# Substitutions at the interface between a nanobody and a Paenibacillus acetyltransferase

## The sequences and the site

Target, a RimJ/RimL family protein N-acetyltransferase from Paenibacillus: MNLLDNNLRLRPIIMPEDVAIAIPWYLDPEVLYYSEGGESSTKYDSDRVQAMYNYLLNKAEVYIIEVDTKNGWLPIGDVSLFHESGVPIVIGNPEYRSKGIGKRVIQLIINRAKELGRKNISTNGIYTFNERSCRLFESLGFTMVERFIDDDGNECYRFNLVL

Starting binder, a nanobody (VHH): QVQLVESGGGLVQSGDSLRLSCTASGRIFSDMIMGWYRQAPGKRRELVADILGDETKNYADSVKGRFTISRDNTKDTVYLQMNSLKPEDTAVYYCNARGFRGNGKYWGKGTQVTVSS

Backbone model:
Amino acid sequence: MNLLDNNLRLRPIIMPEDVAIAIPWYLDPEVLYYSEGGESSTKYDSDRVQAMYNYLLNKAEVYIIEVDTKNGWLPIGDVSLFHESGVPIVIGNPEYRSKGIGKRVIQLIINRAKELGRKNISTNGIYTFNERSCRLFESLGFTMVERFIDDDGNECYRFNLVL
Amino acid sequence: QVQLVESGGGLVQSGDSLRLSCTASGRIFSDMIMGWYRQAPGKRRELVADILGDETKNYADSVKGRFTISRDNTKDTVYLQMNSLKPEDTAVYYCNARGFRGNGKYWGKGTQVTVSS
Repeated sequence: MNLLDNNLRLRPIIMPEDVAIAIPWYLDPEVLYYSEGGESSTKYDSDRVQAMYNYLLNKAEVYIIEVDTKNGWLPIGDVSLFHESGVPIVIGNPEYRSKGIGKRVIQLIINRAKELGRKNISTNGIYTFNERSCRLFESLGFTMVERFIDDDGNECYRFNLVL
Repeated sequence: QVQLVESGGGLVQSGDSLRLSCTASGRIFSDMIMGWYRQAPGKRRELVADILGDETKNYADSVKGRFTISRDNTKDTVYLQMNSLKPEDTAVYYCNARGFRGNGKYWGKGTQVTVSS
């Protein structure tokens, strides 16, 4: 079921067809920097993207973020609502970063979680150097409930929103 | 709760081989990424190799052709066969299990590998 906000939608992922669409997002060094904990030698190819989405589908509702353009709906990233904990979001197309899209995406996820009867939403650890993501969740009323250092030495916050 | 236990480290000479093993106590999901990282004194921890649930493998450039990663999901064990060892391979080697997107990270305590010239 699509989640819609005007010219922005979250549509359920279609496997395996969406793998090819996503590959450029996971070749982007900026995406990997924030998702893999700084500099990383991990290489994402078609098989690794497919494995990632299959993993996510076993644990989450997985959506493709799309914007309505004159040429139709354009995929620009993905977001997952984990059954347990986590709301990872990637805006893979750099032209759509820093335009308030992340906030709109997470608001749609908040609405979906309410429809599911969830009592709260928690993030997984968010790197403290990912200031954009931290400000995003805070702007939506999430509060920091934990600060920790992961085994890679990165400082992380965990955020929670009571629904 | 998962604990990872490495074994097989030791002192060897340049050109020798070693095989590292890492066994999980507790059940690890077969779809998790299993990996080997290493840390030499004064350096950051770096990926050596990882292996996906479908056995797709990734290697650091410095070890390609010399090291082989494998897994046995029936024993919850990952292996690192290290051939043609060099002094530059000297490090503490850590086993890792993790999901995608920051989900579920587990680290072993590490095993020392020392390669003398």

The site on the target combines a helical face bearing R48, A51, M52 and Y55, a recess lined by Y26, L56, D78 and P88, the loop from N124 to Y127, and an acidic stretch from D150 to D152. The starting binder places F100 against the helix, R101 in the recess and K105 beside the acidic stretch. Numbering is sequential along each chain and follows no antibody scheme.

All structures and binding outcomes here are computed, and none is measured. Each mutant is made from, and compared with, the best design so far, called the reference. Substitutions are always in the binder, and their individual effects can only be inferred because they come in combination.

## CDR3 and its neighbouring loops

The I33V/R101K mutant is predicted to bind more strongly, and becomes the reference. In CDR3, K101 keeps the arginine's hydrogen bond to target Y26 and salt bridge with target D78, and now also lies against Y26, although contact with M52 fades. The slimmer lysine may fit this partly hydrophobic recess better. In CDR1, either residue at 33 only grazes target R48.

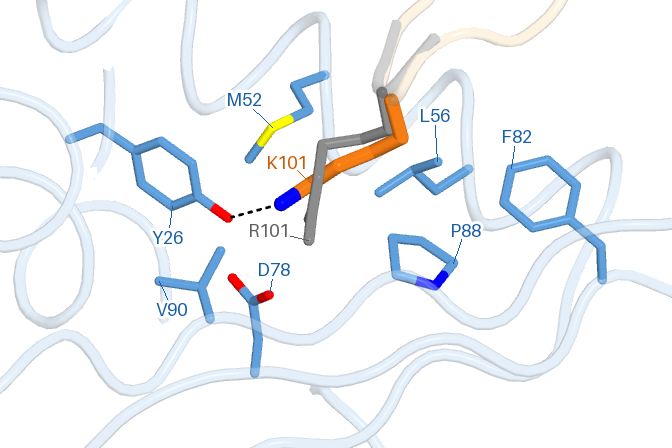
R101K among target Y26, M52, L56, D78 and P88, with the old side chain gray, the new one orange and target residues blue. In every panel, a dashed line is a polar contact in that particular model; the discussion ignores those that don't recur across predictions.

Here N103G/Y106F sharply lowers predicted binding. Binder N103 rests against target Y55 and F82 and hydrogen-bonds to Y55. Glycine gives this up, and the binder shifts to form a backbone bond with target G125. F106 gains contact with target D150 and D151, evidently too little to compensate.

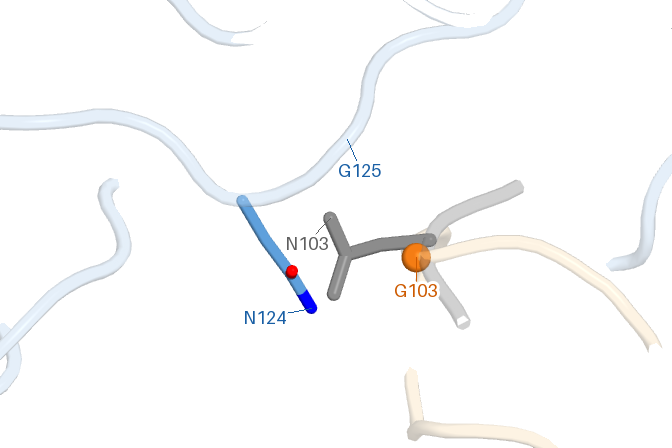
N103G near target N124 and G125, with the old binder superimposed on the new pose.

For D31G/F100L/G104S, predicted affinity relative to the reference falls steeply. The mutant cannot be placed reliably on the target, so its contacts are unknown. It lacks both D31, which touches target Y55 and N58, and the F100 ring, which spans target Y44, R48, A51, M52 and Y55. Binder G104 has no stable contact to lose.

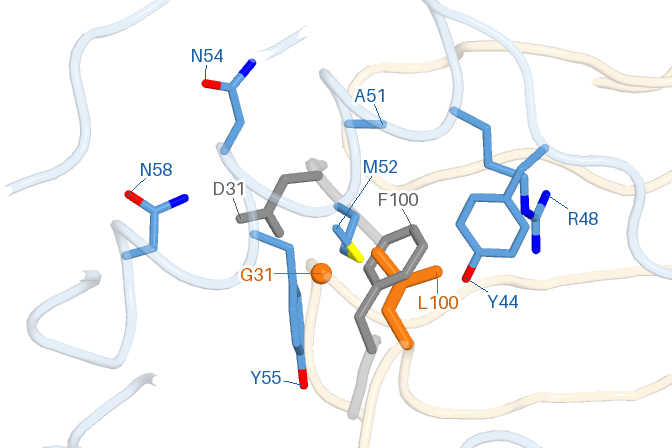
F100L and D31G beside target Y44, R48, M52, Y55 and N58.

Put simply, N58K/G99V/N103A is predicted to make the binder stick more tightly, and this mutant becomes the reference. The pose shifts, and A103 leaves target Y55 to nestle among G125, I126, Y127 and C156, with a backbone bond to G125. Binder K101 and G104 gain backbone bonds to target N124 and Y127, respectively. A methyl group may supply packing that glycine cannot while letting the backbones approach. In CDR2, K58 reaches target T42, whereas V99 finds no lasting partner.

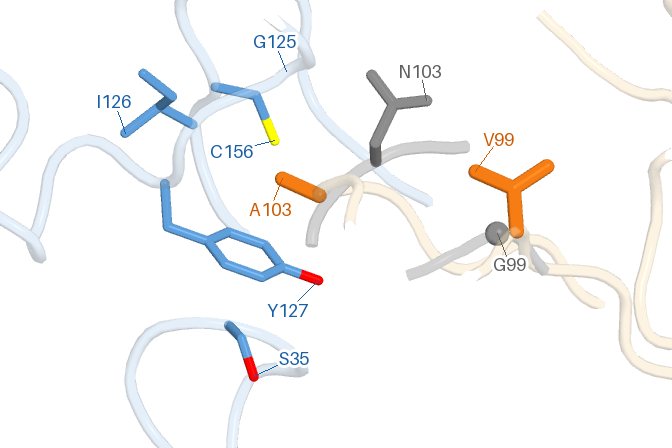
N103A and G99V with target G125, I126, Y127 and C156, the old binder overlaid on the new pose.

## The recess and the flanks of the site

The L52P/K101G change hurts predicted binding. Glycine vacates the recess, giving up the salt bridge with target D78, the hydrogen bond to Y26 and the packing around them. In CDR2, proline loosens the leucine's contact with target A51. The emptied recess seems the larger cost.

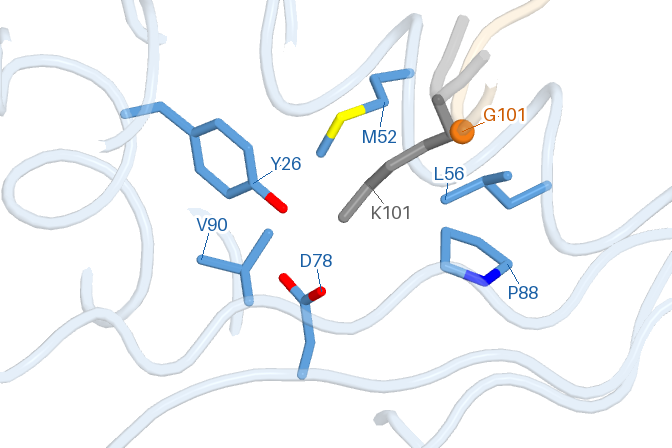
K101G with target Y26, M52, L56, D78 and P88.

V33S/Y106Q in the binder is expected to lower affinity for the target. Y106 lies against target D151, which glutamine scarcely reaches, and S33 loses a marginal contact with target R48. The broad ring may be a better surface for D151 than a flexible amide.

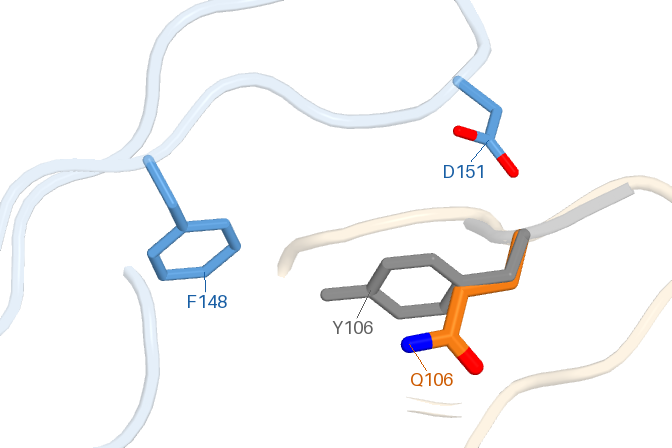
Y106Q beside target F148 and D151.

The R98I/K105L mutant is predicted to bind much less strongly. L105 keeps the backbone bonds to target D150 and D151 and touches G37, but loses the lysine's hydrogen bond to the backbone of target E36. Position 98 is peripheral with either residue. Removing two positive charges near an acidic surface may add to the penalty.

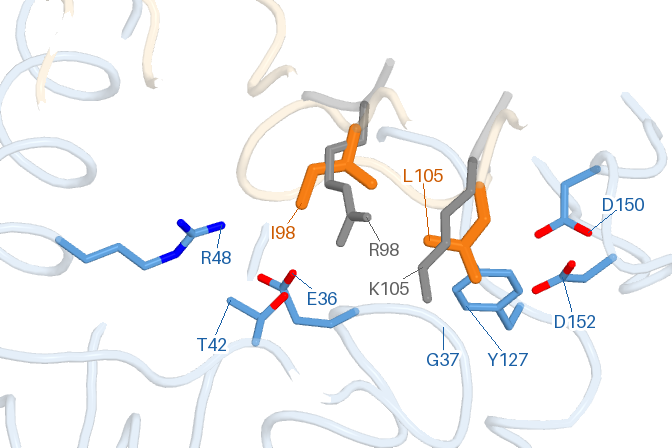
K105L and R98I with target E36, G37, R48, D150 and D152.

Here D31G/G104L lowers predicted binding. G31 forfeits a salt bridge with target K59 and most of the contact with Y55. L104 loses the backbone bond to target Y127, and binder K105 loses its own to D150 and D151. A side chain at 104 may disturb the path of the loop.

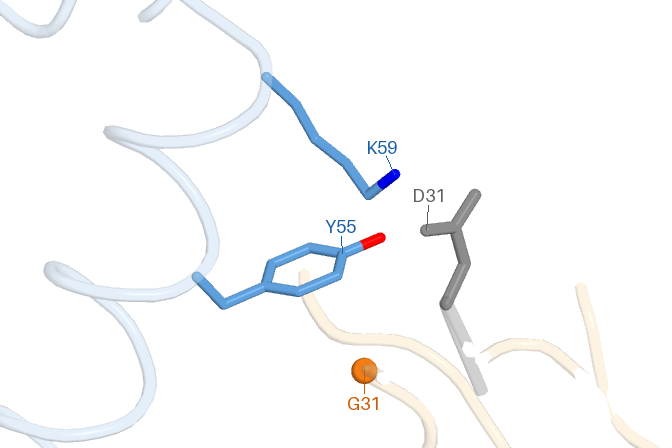
D31G beside target Y55 and K59.

For L52K/G102S, computed affinity drops far below that of the reference. No reliable binding arrangement emerges, so contacts cannot explain the result. Binder L52 normally meets target A51, and lysine could bring an unwelcome charge near target R48. G102 only brushes target S35, N124 and G125.

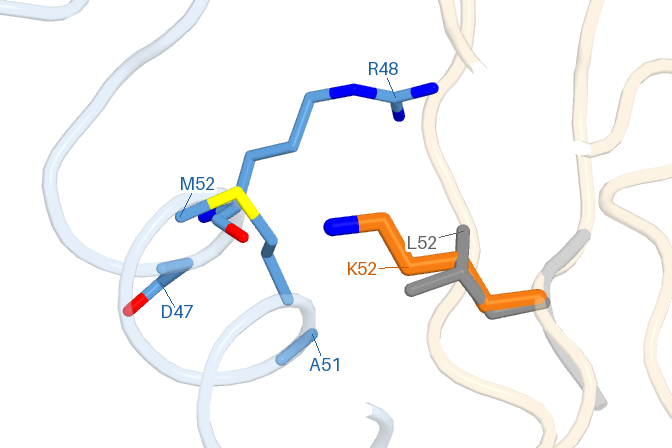
L52K with target D47, R48, A51 and M52, the mutant overlaid on the earlier design's pose.

## The middle of CDR3 and its surroundings

Put simply, R98A/F100L/G102L makes the modelled binder stick less tightly. L100 holds target M52 and Y55 but no longer reaches Y44, suggesting that leucine is too small for this patch. L102 gains contact with target N124, and A98 sheds only faint contacts.

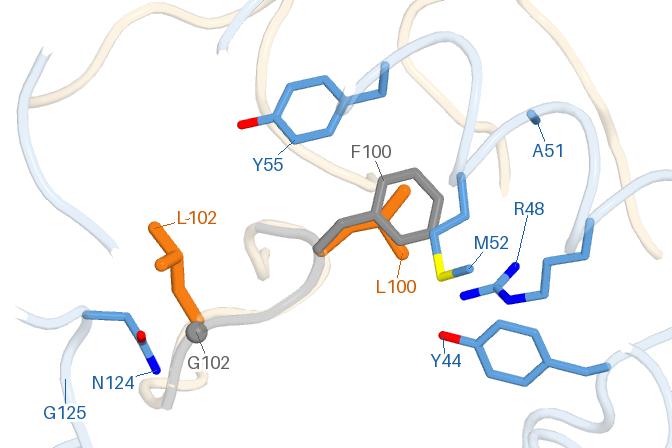
F100L and G102L with target Y44, M52, Y55, N124 and G125.

The F100M/A103Y/Y106K change hurts computed binding. M100 keeps the ring's partners, and K106 forms a salt bridge with target D151. Y103, however, touches target N124 in place of the alanine's niche and loses the backbone bond to G125, plausibly because it is too bulky.

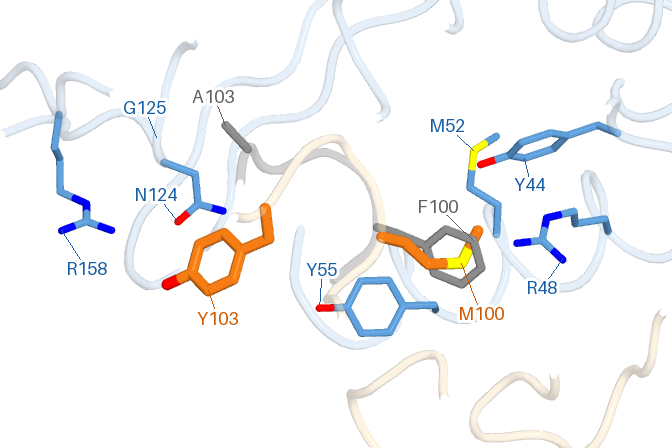
A103Y and F100M with target Y44, M52, Y55, N124 and G125.

D31A/G104Y/Y106I is expected to lower affinity greatly. Alanine cannot form a salt bridge with target K59, and I106 retains little contact with target D151. Like leucine, tyrosine at 104 loses the bond to target Y127, and binder K105 again loses its backbone bond to target D150.

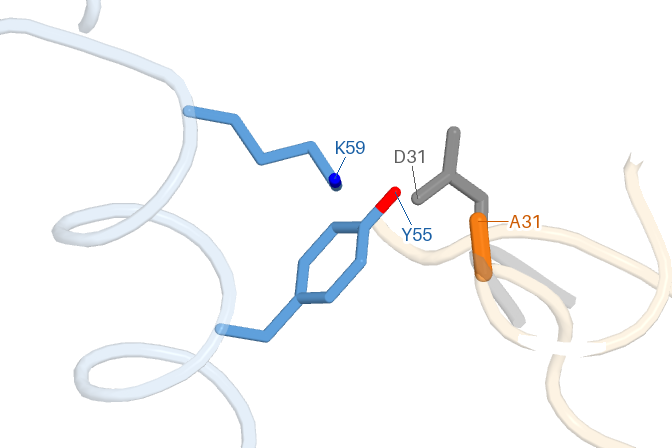
D31A beside target Y55 and K59.

The F100L/A103N mutant is predicted to bind less strongly. Leucine again falls short of target Y44. The restored asparagine hydrogen-bonds to the backbone of target G125 but gives up I126, Y127 and C156, so a polar amide appears to suit this niche less well than a methyl group.

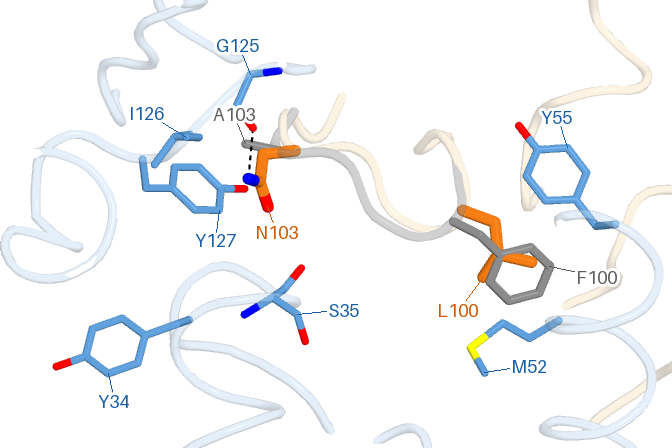
A103N and F100L with target M52, Y55, G125, I126 and Y127.

Here K101M/A103I lowers predicted binding. Methionine keeps hydrophobic contact with target M52 and L56 but loses the polar links to Y26, D78 and N124, suggesting that the recess needs charge as well as length. I103 still touches target G125, Y127 and C156, but without the backbone bond.

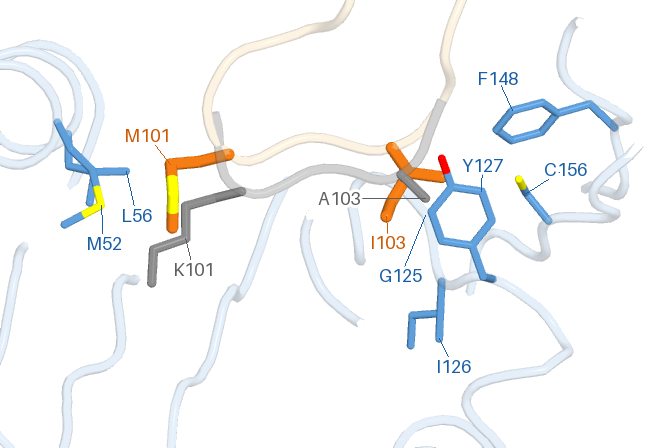
K101M and A103I with target M52, L56, G125, Y127 and C156.

## CDR3 between the helix and the N124 loop

For R98G/G102E, predicted affinity rises, and this mutant becomes the reference. E102 lies against target N124, hydrogen-bonds to the backbone of G125 and forms a salt bridge with R158. Leucine at 102 also reached N124, so the carboxylate is a likely source of the gain. G98 gives up little, while binder V99 and F100 gain contact with target Y55 and R48, respectively.

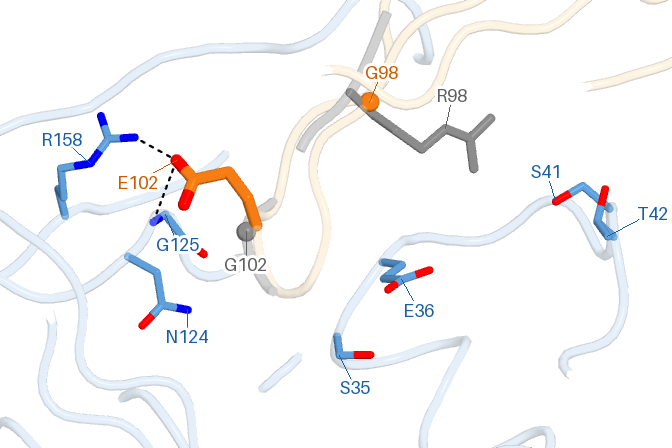
G102E and R98G with target S35, E36, N124, G125 and R158.

Put simply, F100M/A103Y is predicted to make the binder stick far less tightly. M100 loses target R48 and A51. Y103 spreads over target S35 and N124 to Y127, yet loses C156 and the backbone bond to G125. Broader contact apparently does not replace a close fit.

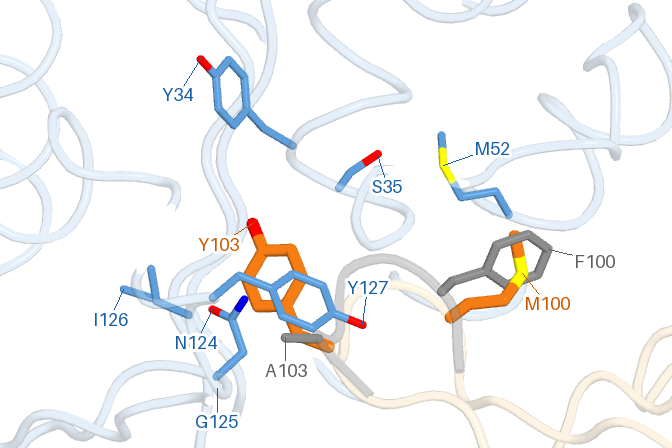
A103Y and F100M with target S35, M52, N124, G125 and Y127.

The D31F/V99M change badly hurts predicted binding. F31 loses target Y55 and K59, and M99 also leaves Y55. Binder K101 loses its contacts with target L56 and N124, which suggests that the disturbance spreads along CDR3.

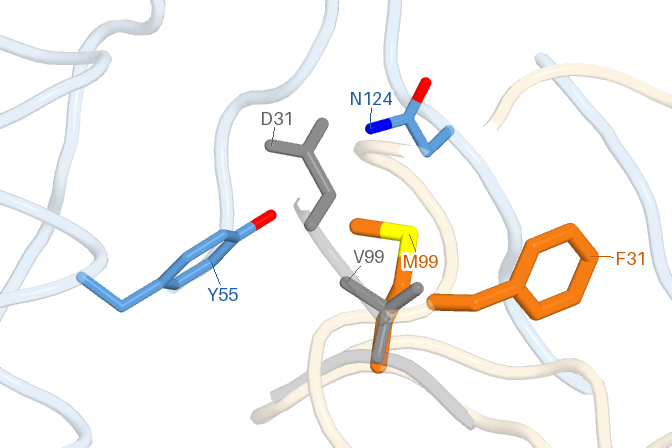
D31F and V99M with target Y55 and N124, the old binder superimposed on the new pose.

F100L/G104L is expected to lower affinity substantially. The binder shifts, L100 retains only target M52, and L104 loses the bond to target Y127. New salt bridges from binder K58 to target D47 and binder K105 to target E36 do not compensate, and the one between binder D31 and target K59 breaks.

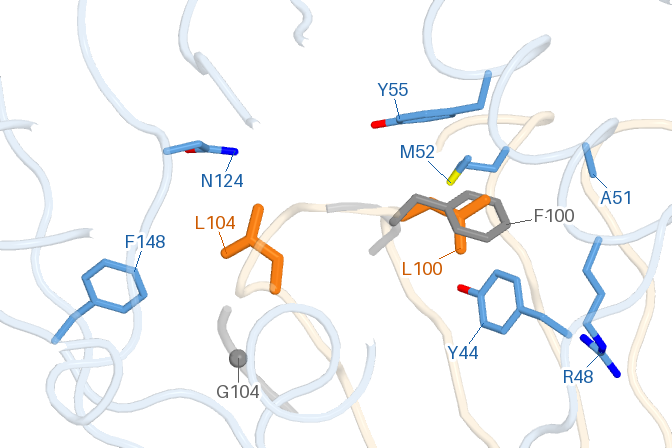
F100L and G104L with target Y44, M52, Y55, N124 and F148.

## The assembled interface

The best design carries I33V/N58K/R98G/G99V/R101K/G102E/N103A. It is predicted to bind far more strongly than the starting nanobody, with a confidently modelled interface.

Final binder: QVQLVESGGGLVQSGDSLRLSCTASGRIFSDMVMGWYRQAPGKRRELVADILGDETKKYADSVKGRFTISRDNTKDTVYLQMNSLKPEDTAVYYCNAGVFKEAGKYWGKGTQVTVSS

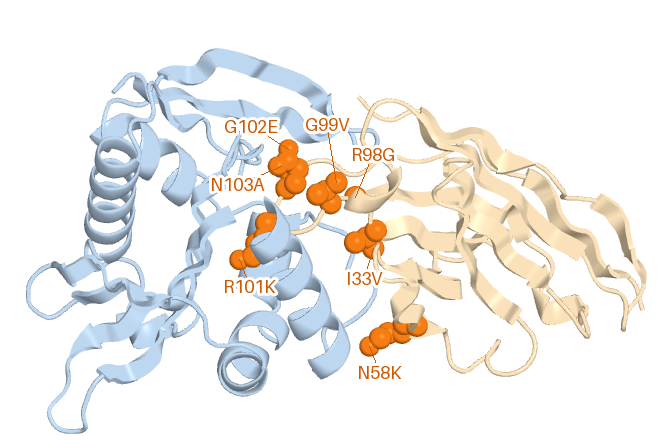
The final complex, with the target pale blue, the binder pale orange and side chains that differ from the start as orange spheres.

The predictions favor an interface carried by binder positions 100 to 106. They favor phenylalanine at 100 across the target's helical face, lysine at 101 reaching target Y26 and D78, and glutamate at 102 paired with target R158. Alanine at 103 and glycine at 104 appear to let the backbone bond to the target loop at G125 and Y127. Lysine at 105 and tyrosine at 106 suit the acidic edge. Outside CDR3, binder D31 pairs with target K59, and binder D50 and L52 meet target R48.

The predictions disfavor replacing the ring at 100 with leucine or methionine, removing the charge at 31, 101 or 105, exceeding alanine's size at 103, and adding a side chain at 104. Each preference is inferred from combined substitutions, and whether any of these designs really binds is unknown.